Scientist: How does a nanobody grip a surface where acidic side chains lie among hydrophobic ones, beside an exposed strand edge? That is the problem posed by this site on the molybdopterin synthase sulfur carrier subunit from Betaproteobacteria.

The target sequence: MIKVLFFAKLREELRINELDIEYKAEVASIRDLISYLRQEYQQIDNVKNIKAAVNQELVLDWDLSLNDGDEVAFFPPITGG

The starting nanobody: QVQLVESGGGLVQAGDSLRLSCAASGLTFSDYKMGWFRQAPGREREFVASINIYDIALYGTDSVKGRFAISRDNAKNTMYLQMNSLKPEDTAVYYCAAWEAEGGIDDVKYWGQGTQVTVSS

This is the structural model for those sequences.
Amino acid sequence: MIKVLFFAKLREELRINELDIEYKAEVASIRDLISYLRQEYQQIDNVKNIKAAVNQELVLDWDLSLNDGDEVAFFPPITGG
Amino acid sequence: QVQLVESGGGLVQAGDSLRLSCAASGLTFSDYKMGWFRQAPGREREFVASINIYDIALYGTDSVKGRFAISRDNAKNTMYLQMNSLKPEDTAVYYCAAWEAEGGIDDVKYWGQGTQVTVSS
């Protein structure tokens, strides 16, 4: 399973804190994972410049492989408020 | 004509397991995303689980996390929901659902009639 977390405006848009997704080759990178999620939750497109963290570390290369059991967080860019 | 027919519901004790089945006629499961919703009295219907045409399972709410497993047998045109460690809070009518392969979660195309699951303490 991959655990997916949503924060800030993404969580508000989706009204979901987290999802569990079966680990498969089709969702084995951040890029593939977000493409799958956009098909299920089209409201994700309302938030621009989404950032991702894997196991609480920011990840800039979305083509790197995820591992089964990984926690992936999606969130909008942090603003100074 | 498409029909989805749920079975396997009933009255059970807390801590028991149940397996729900959904049999389809008029559609081929391998062409559709399939899944389950549930509705408890006085509550809105909520997403439980789905399995897409690539067999990727998606599970909703925290309350079912780790206790339920969705699967399907395309040769039998049947989908299952294995429900373990049942709690009184799982008492609801459970609905089988089918979406187009590319459909978003809110765009259910076909609904079953529902099967009642009641969990007594």

Colleague: Every structure and binding effect here is predicted by computation, not measured. Numbering runs sequentially along each chain, without an antibody scheme. The binder's CDR2 lies along target residues 19 to 22, while CDR1 and CDR3 meet the helix carrying target Glu40. Replacements are always in the binder, and each mutant is built on and compared with the incumbent, the best design so far.

Scientist: Take p.Ile105Arg. In CDR3, Ile105 rests against target Tyr41 and shares a backbone hydrogen bond with target Glu40.

Colleague: The mutant ranks far lower and has no reliable pose. Arginine may serve poorly against that aromatic ring, despite the acid nearby.

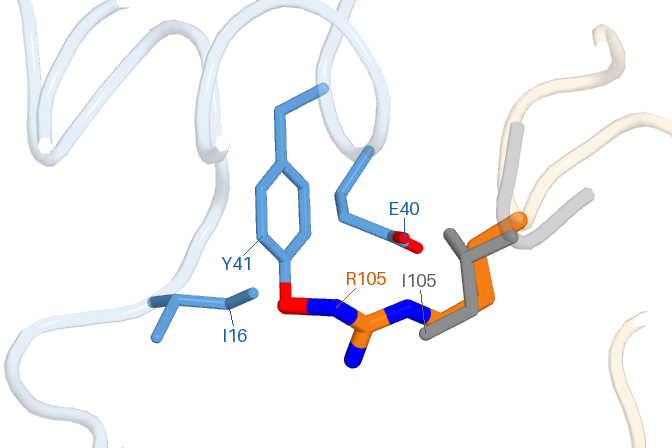
The p.Ile105Arg site with target Ile16, Glu40 and Tyr41; close-ups show old side chains in gray, new ones in orange and target residues in blue. These views use one predicted model apiece and draw its polar contacts as dashes; the text counts only contacts that most of the models share.

Scientist: What about p.Ala57His/p.Glu102Gln/p.Gly103Asn? Ala57 in CDR2 touches and hydrogen-bonds to target Glu22. In CDR3, Glu102 grazes target Gln39, and Gly103 grazes Gln39 and Glu40.

Colleague: It is predicted to bind much more weakly, and its placement is uncertain. Histidine might crowd the paired backbones, but any of the three could be responsible.

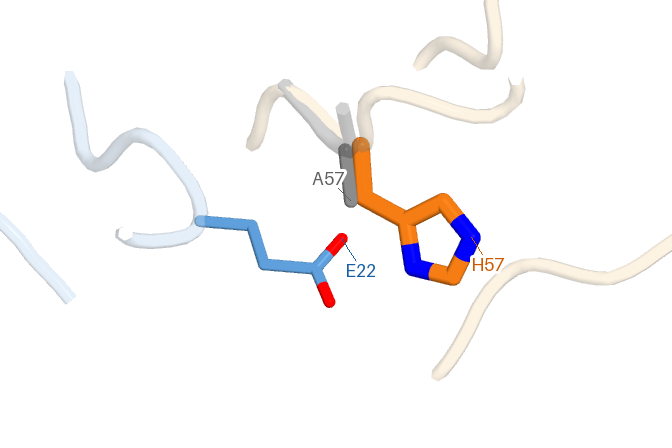
The p.Ala57His replacement beside target Glu22.

Scientist: Within CDR2, consider p.Tyr54Thr/p.Ile56Ser/p.Leu58Val. Tyr54 brushes target Lys24 and Glu26, Ile56 contacts both plus Tyr36, and Leu58 nestles among target Leu19, Ile21 and Glu40.

Colleague: That is far inferior by the score, with no dependable docking. All three side chains shrink, so lost nonpolar contact is a plausible cause.

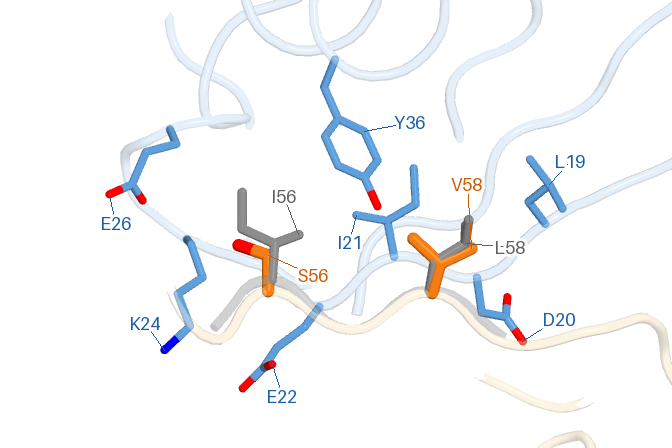
The p.Leu58Val and p.Ile56Ser replacements, overlaid on the incumbent's pose, with target Leu19, Ile21, Lys24, Glu26 and Tyr36.

Scientist: And p.Asp55Thr/p.Leu58Ile? Asp55 only skims target Glu22 and Lys24, while Leu58 has the contacts just described.

Colleague: The pair is predicted to impair binding severely, and the pose becomes unreliable. Both new residues branch at the beta carbon, next to the backbone, which may suit this loop poorly.

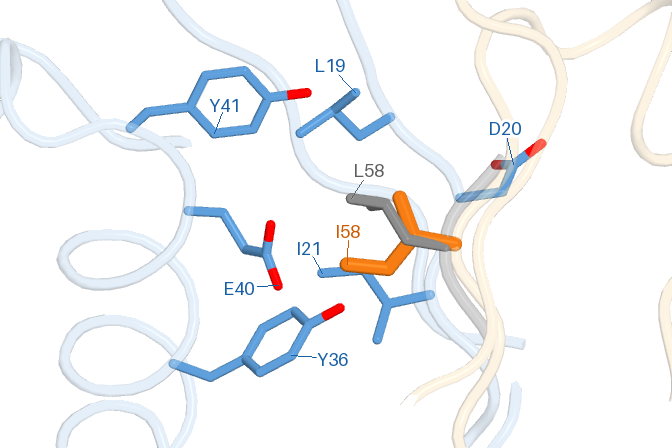
The p.Leu58Ile replacement, overlaid on the incumbent's pose, near target Leu19, Ile21 and Glu40.

Scientist: How does p.Gly103Ala fare alone, given glycine's faint contact with target Gln39 and Glu40?

Colleague: It ranks higher and becomes the incumbent. Alanine touches those residues just as lightly, so contacts don't explain the gain. Perhaps it makes CDR3 less flexible.

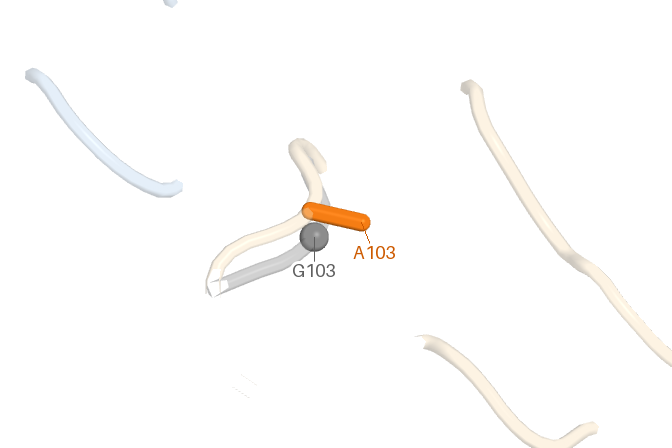
The p.Gly103Ala replacement, with no target residue close enough to draw.

Scientist: Next is p.Lys33Arg/p.Tyr54Lys/p.Ile56Leu. Lys33 in CDR1 forms a salt bridge with target Glu40. Tyr54 skims target Lys24, and Ile56 lies against Glu26 and Tyr36.

Colleague: By the score, this mutant is inferior. Arg33 keeps the bridge and adds a hydrogen bond to the Glu40 backbone, while Lys54 has no lasting contact. Leu56 meets target Ile21, Glu22, Lys24, Val27 and Tyr36. Wider contact need not mean a better fit, though the culprit is unclear.

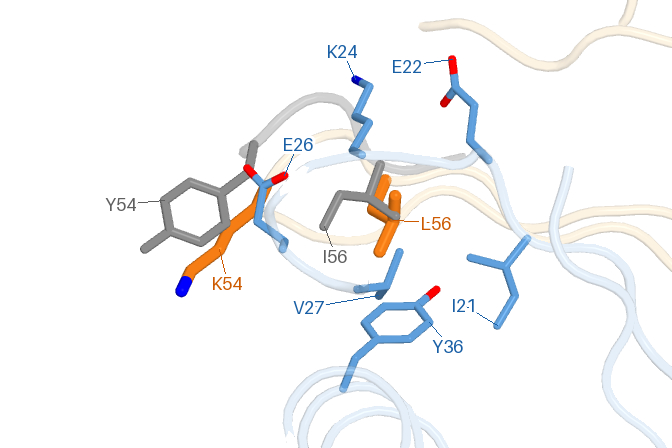
The p.Ile56Leu and p.Tyr54Lys replacements near target Ile21, Lys24, Glu26, Val27 and Tyr36.

Scientist: What of p.Asp55Gly/p.Tyr59Arg/p.Ile105Phe? Asp55 is peripheral, near target Glu22 and Lys24, and Ile105 meets Glu40 and Tyr41. Tyr59 in CDR2 touches target Met1 and Asp20, pairing backbones with the latter.

Colleague: Predicted binding is much weaker, and no pose can be trusted. Charge at 59 or bulk at 105 could disturb the neighbouring backbone bonds, but the effects are entangled.

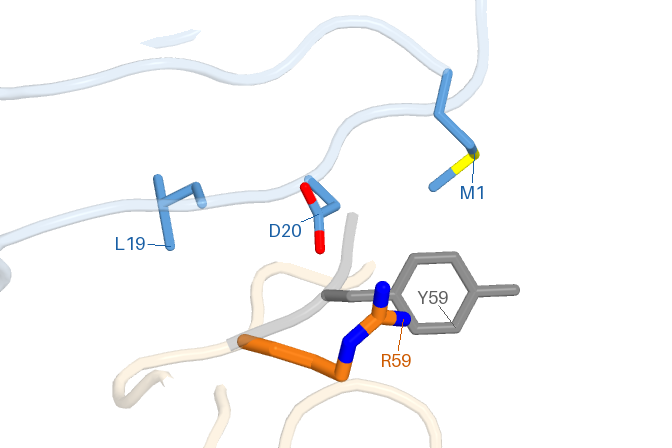
The p.Tyr59Arg replacement with target Met1, Leu19 and Asp20.

Scientist: Suppose we take p.Ile56Val, at the position touching target Glu26 and Tyr36.

Colleague: That is predicted to improve binding and is carried forward. Valine keeps both contacts and adds target Lys24. Binder Tyr54 now rests on Glu26, and framework Lys65 touches target Asp20 and forms a salt bridge with Glu18, although Ala57 loses one hydrogen bond to Glu22. The smaller side chain may let the loop settle better.

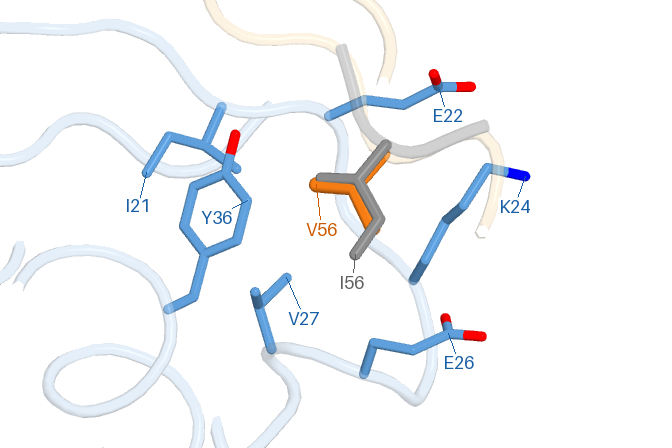
The p.Ile56Val replacement near target Lys24, Glu26 and Tyr36.

Scientist: Then p.Leu58Met/p.Tyr59Met/p.Gly104Tyr? Leu58 contacts target Leu19, Ile21 and Glu40, and Tyr59 contacts Met1 and Asp20. Gly104 in CDR3 grazes target Gln39, Glu40 and Gln42.

Colleague: It ranks about level, so the incumbent stays. Met58 keeps leucine's contacts and adds target Tyr41, and Tyr104 spreads across target residues 39 to 42. Met59 retains only the backbone bond to Asp20. Gains and losses may cancel.

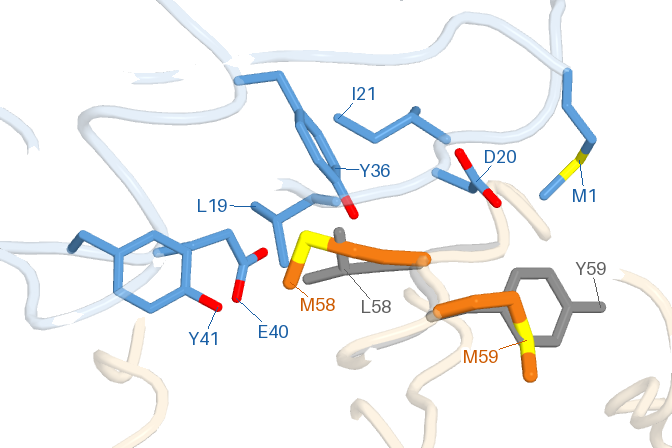
The p.Leu58Met and p.Tyr59Met replacements with target Met1, Leu19, Asp20, Ile21 and Tyr41.

Scientist: What does p.Leu58Ile do by itself, between target Leu19, Ile21 and Glu40?

Colleague: It ranks far lower, with no convincing pose. The isomers have the same size and similar hydrophobicity, so shape is the likely issue. This spot seems to disfavor branching beside the backbone.

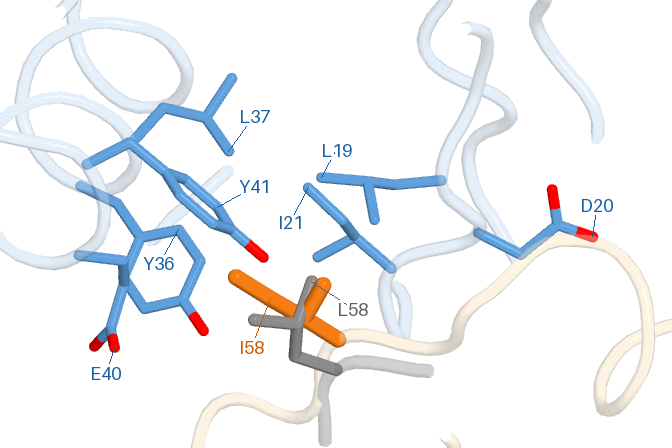
The p.Leu58Ile replacement among target Leu19, Ile21, Tyr36, Glu40 and Tyr41.

Scientist: Consider p.Tyr54Lys/p.Asp55Gly. Tyr54 leans on target Glu26, and Asp55 skims Glu22 and Lys24.

Colleague: This mutant is predicted to bind more tightly and takes over as incumbent. Both positions keep their contacts, though binder Val56 loses Lys24 and Lys65 loses its bridge to Glu18. A more positive loop probably suits the acidic surroundings, and glycine may ease the turn. Neither replacement can claim the credit alone.

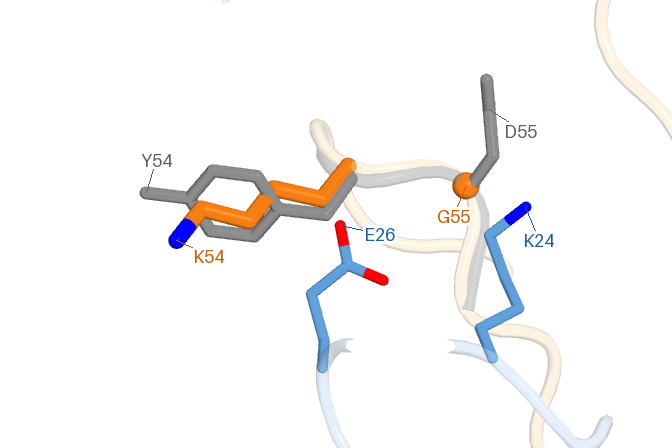
The p.Tyr54Lys and p.Asp55Gly replacements near target Lys24 and Glu26.

Scientist: And p.Gly55Gln/p.Leu58Arg/p.Tyr59Thr? Gly55 brushes target Glu22 and Lys24, Leu58 now reaches Tyr41 as well as Leu19, Ile21 and Glu40, and Tyr59 holds Met1 and Asp20.

Colleague: A large impairment of binding is predicted, with the docking unresolved. Burying arginine among hydrophobic residues would be costly, although the other changes may contribute.

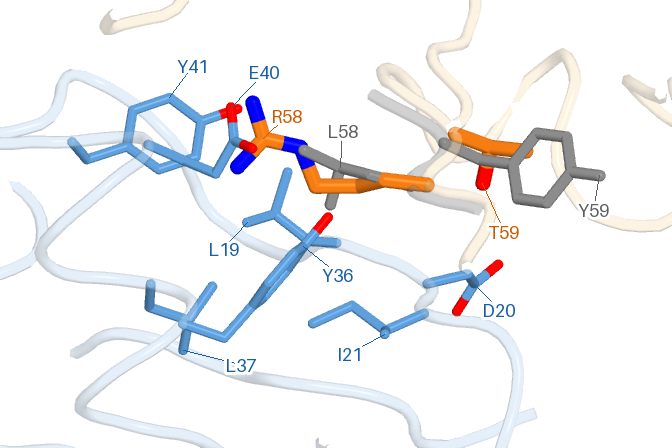
The p.Leu58Arg and p.Tyr59Thr replacements, overlaid on the incumbent's pose, near target Leu19, Asp20, Ile21 and Tyr41.

Scientist: How about p.Asn52Asp/p.Trp99Arg/p.Ile105Val? Asn52 in CDR2 grazes target Tyr36, Trp99 in CDR3 has no stable target contact, and Ile105 meets Glu40 and Tyr41.

Colleague: It is superior by the score, and all three are kept. Arg99 forms a salt bridge with target Glu40, joining binder Lys33, while Asp52 and Val105 preserve the earlier contacts. The new bridge is the likeliest explanation, but it is not isolated.

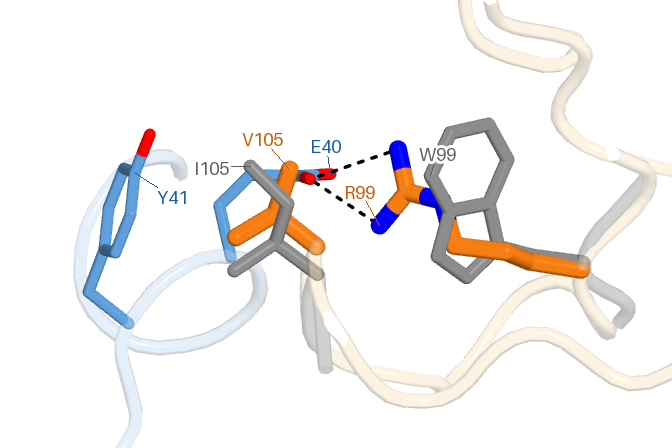
The p.Ile105Val and p.Trp99Arg replacements with target Glu40 and Tyr41.

Scientist: Lys54 lies against target Glu26. What happens with p.Lys54Arg?

Colleague: Predicted binding is essentially unchanged, and lysine stays. Arginine makes the same contact, so either long, positive side chain seems to serve.

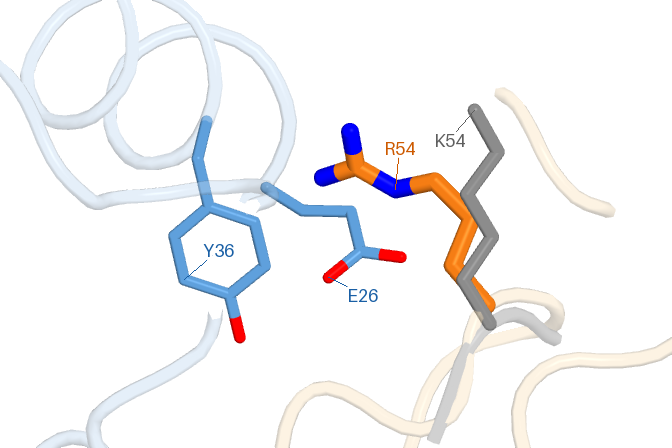
The p.Lys54Arg replacement near target Glu26 and Tyr36.

Scientist: And p.Lys33His/p.Lys54Arg, where the lysines meet target Glu40 and Glu26, respectively?

Colleague: This one ranks far lower and lacks a credible pose. Since Arg54 alone is neutral, His33 is implicated. Histidine is shorter and mostly uncharged, so it probably cannot sustain the salt bridge with Glu40.

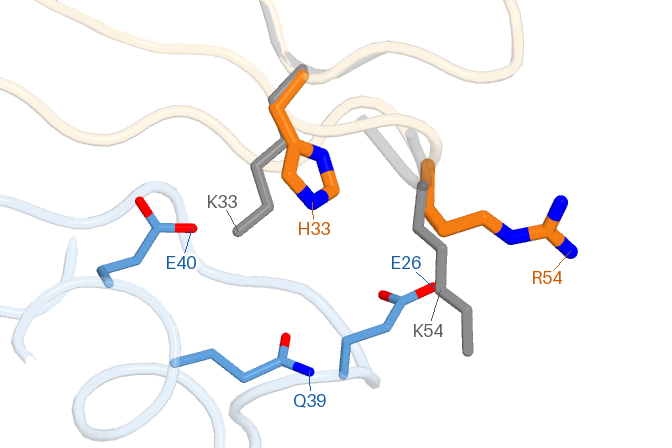
The p.Lys54Arg and p.Lys33His replacements, overlaid on the incumbent's pose, with target Glu26, Gln39 and Glu40.

Scientist: Take p.Leu58Ile/p.Val105Lys. Leu58 contacts target Leu19, Ile21, Glu40 and Tyr41, while Val105 touches Tyr41 and bonds to the Glu40 backbone.

Colleague: The prediction is for much weaker binding. Ile58 trades Tyr41 for target Tyr36, and Lys105 keeps valine's contacts without forming a salt bridge. Isoleucine's earlier result makes it a suspect, so lysine's share is unknown.

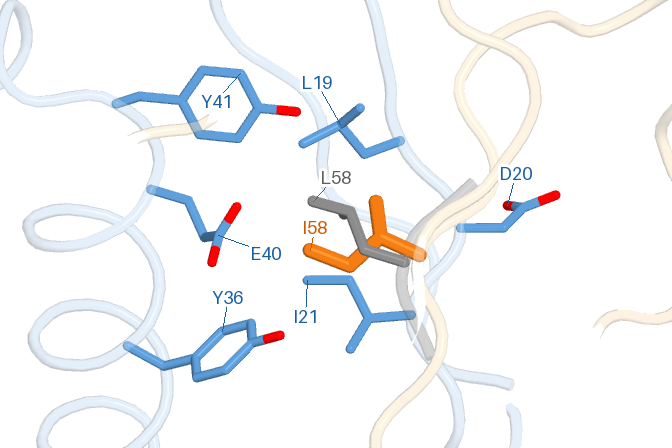
The p.Leu58Ile replacement with target Leu19, Ile21, Tyr36, Glu40 and Tyr41.

Scientist: What about p.Leu58Arg/p.Tyr59Asp/p.Arg99Asn? Leu58 has those same neighbours, Tyr59 touches target Met1 and Asp20, and Arg99 bridges to Glu40.

Colleague: It is greatly inferior by the score, with no trustworthy placement. It puts charge at a hydrophobic spot, sets an acid beside Asp20 and removes a bridging charge. Each could hurt.

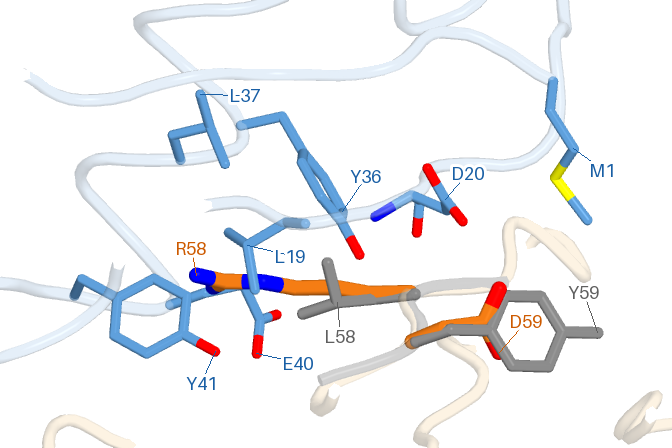
The p.Leu58Arg and p.Tyr59Asp replacements, overlaid on the incumbent's pose, near target Met1, Leu19, Asp20 and Tyr41.

Scientist: Asp52 makes only glancing contact with target Tyr36. How does p.Asp52Trp do?

Colleague: It is predicted to impair binding greatly. Tryptophan contacts Tyr36 and Glu40 and hydrogen-bonds to the latter, while binder Gly55 and Ala57 gain bonds to target Lys24 and Glu22. However, binder Val56 loses Tyr36 and Leu58 loses Tyr41, suggesting that the bulky ring displaces its neighbours.

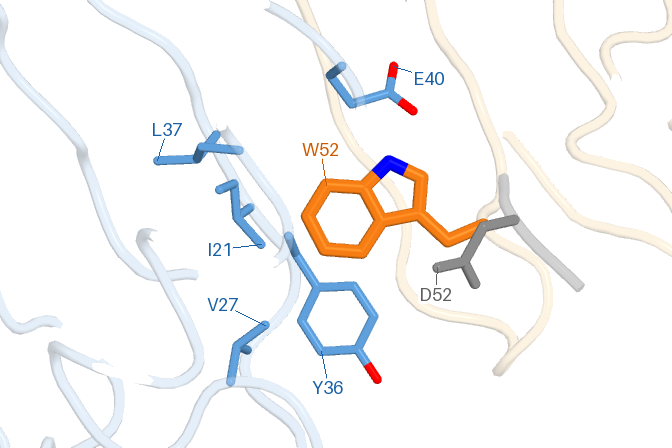
The p.Asp52Trp replacement near target Ile21, Val27, Tyr36 and Glu40.

Scientist: And p.Leu58Thr, replacing the leucine amid target Leu19, Ile21, Glu40 and Tyr41?

Colleague: The mutant ranks far lower. Threonine keeps Leu19 and Ile21 and hydrogen-bonds to target Tyr36, but loses Glu40 and Tyr41. Short, polar and beta-branched, it probably underfills the space.

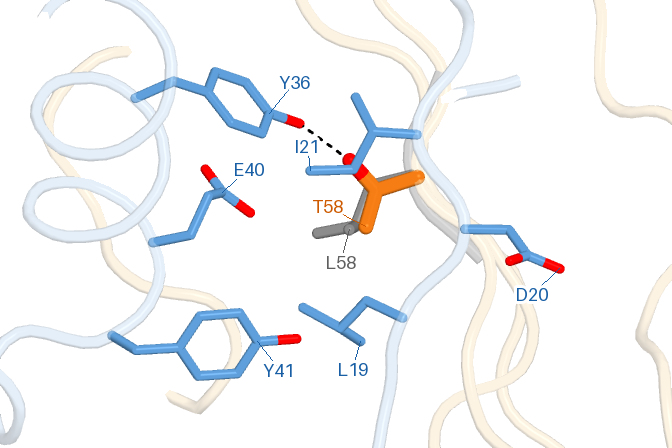
The p.Leu58Thr replacement among target Leu19, Ile21, Tyr36, Glu40 and Tyr41.

Scientist: Which design comes out best overall?

Colleague: The one carrying p.Asn52Asp/p.Tyr54Lys/p.Asp55Gly/p.Ile56Val/p.Trp99Arg/p.Gly103Ala/p.Ile105Val. It ranks far higher than the start, and its interface is predicted with confidence.

Its sequence: QVQLVESGGGLVQAGDSLRLSCAASGLTFSDYKMGWFRQAPGREREFVASIDIKGVALYGTDSVKGRFAISRDNAKNTMYLQMNSLKPEDTAVYYCAAREAEAGVDDVKYWGQGTQVTVSS

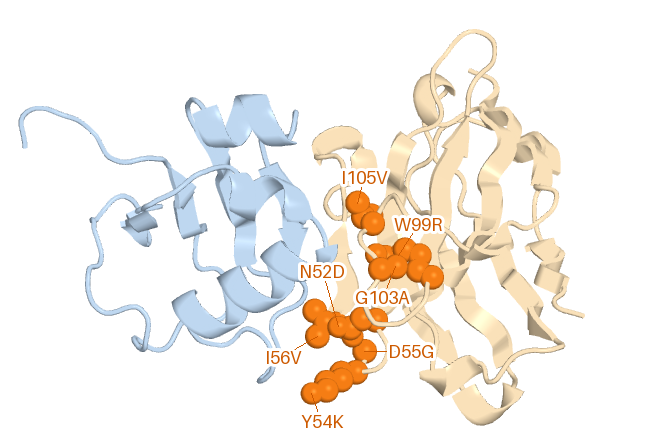
The final complex, with the target in pale blue, the binder in pale orange and side chains that differ from the start as orange spheres.

Scientist: So what does this target want from a binder?

Colleague: The predictions favor a CDR2 whose Ala57 and Tyr59 pair backbones with target Glu22 and Asp20. Between them, leucine at 58 fills the space by target Leu19, Ile21 and Tyr41. Methionine is tolerated there in combination, but every mutant with a beta-branched or charged residue at 58 ranks far lower.

They also favor positive side chains facing the acids: Lys33 and Arg99 at target Glu40, and lysine or arginine at 54 by Glu26, alongside Gly55. Compact nonpolar residues suit the flanks, with Val56 against target Tyr36, Val105 against Tyr41 and Ala103 at the margin. The models argue against histidine at 33, tryptophan at 52 and arginine at 105, and against trading hydrophobic fit for an extra hydrogen bond.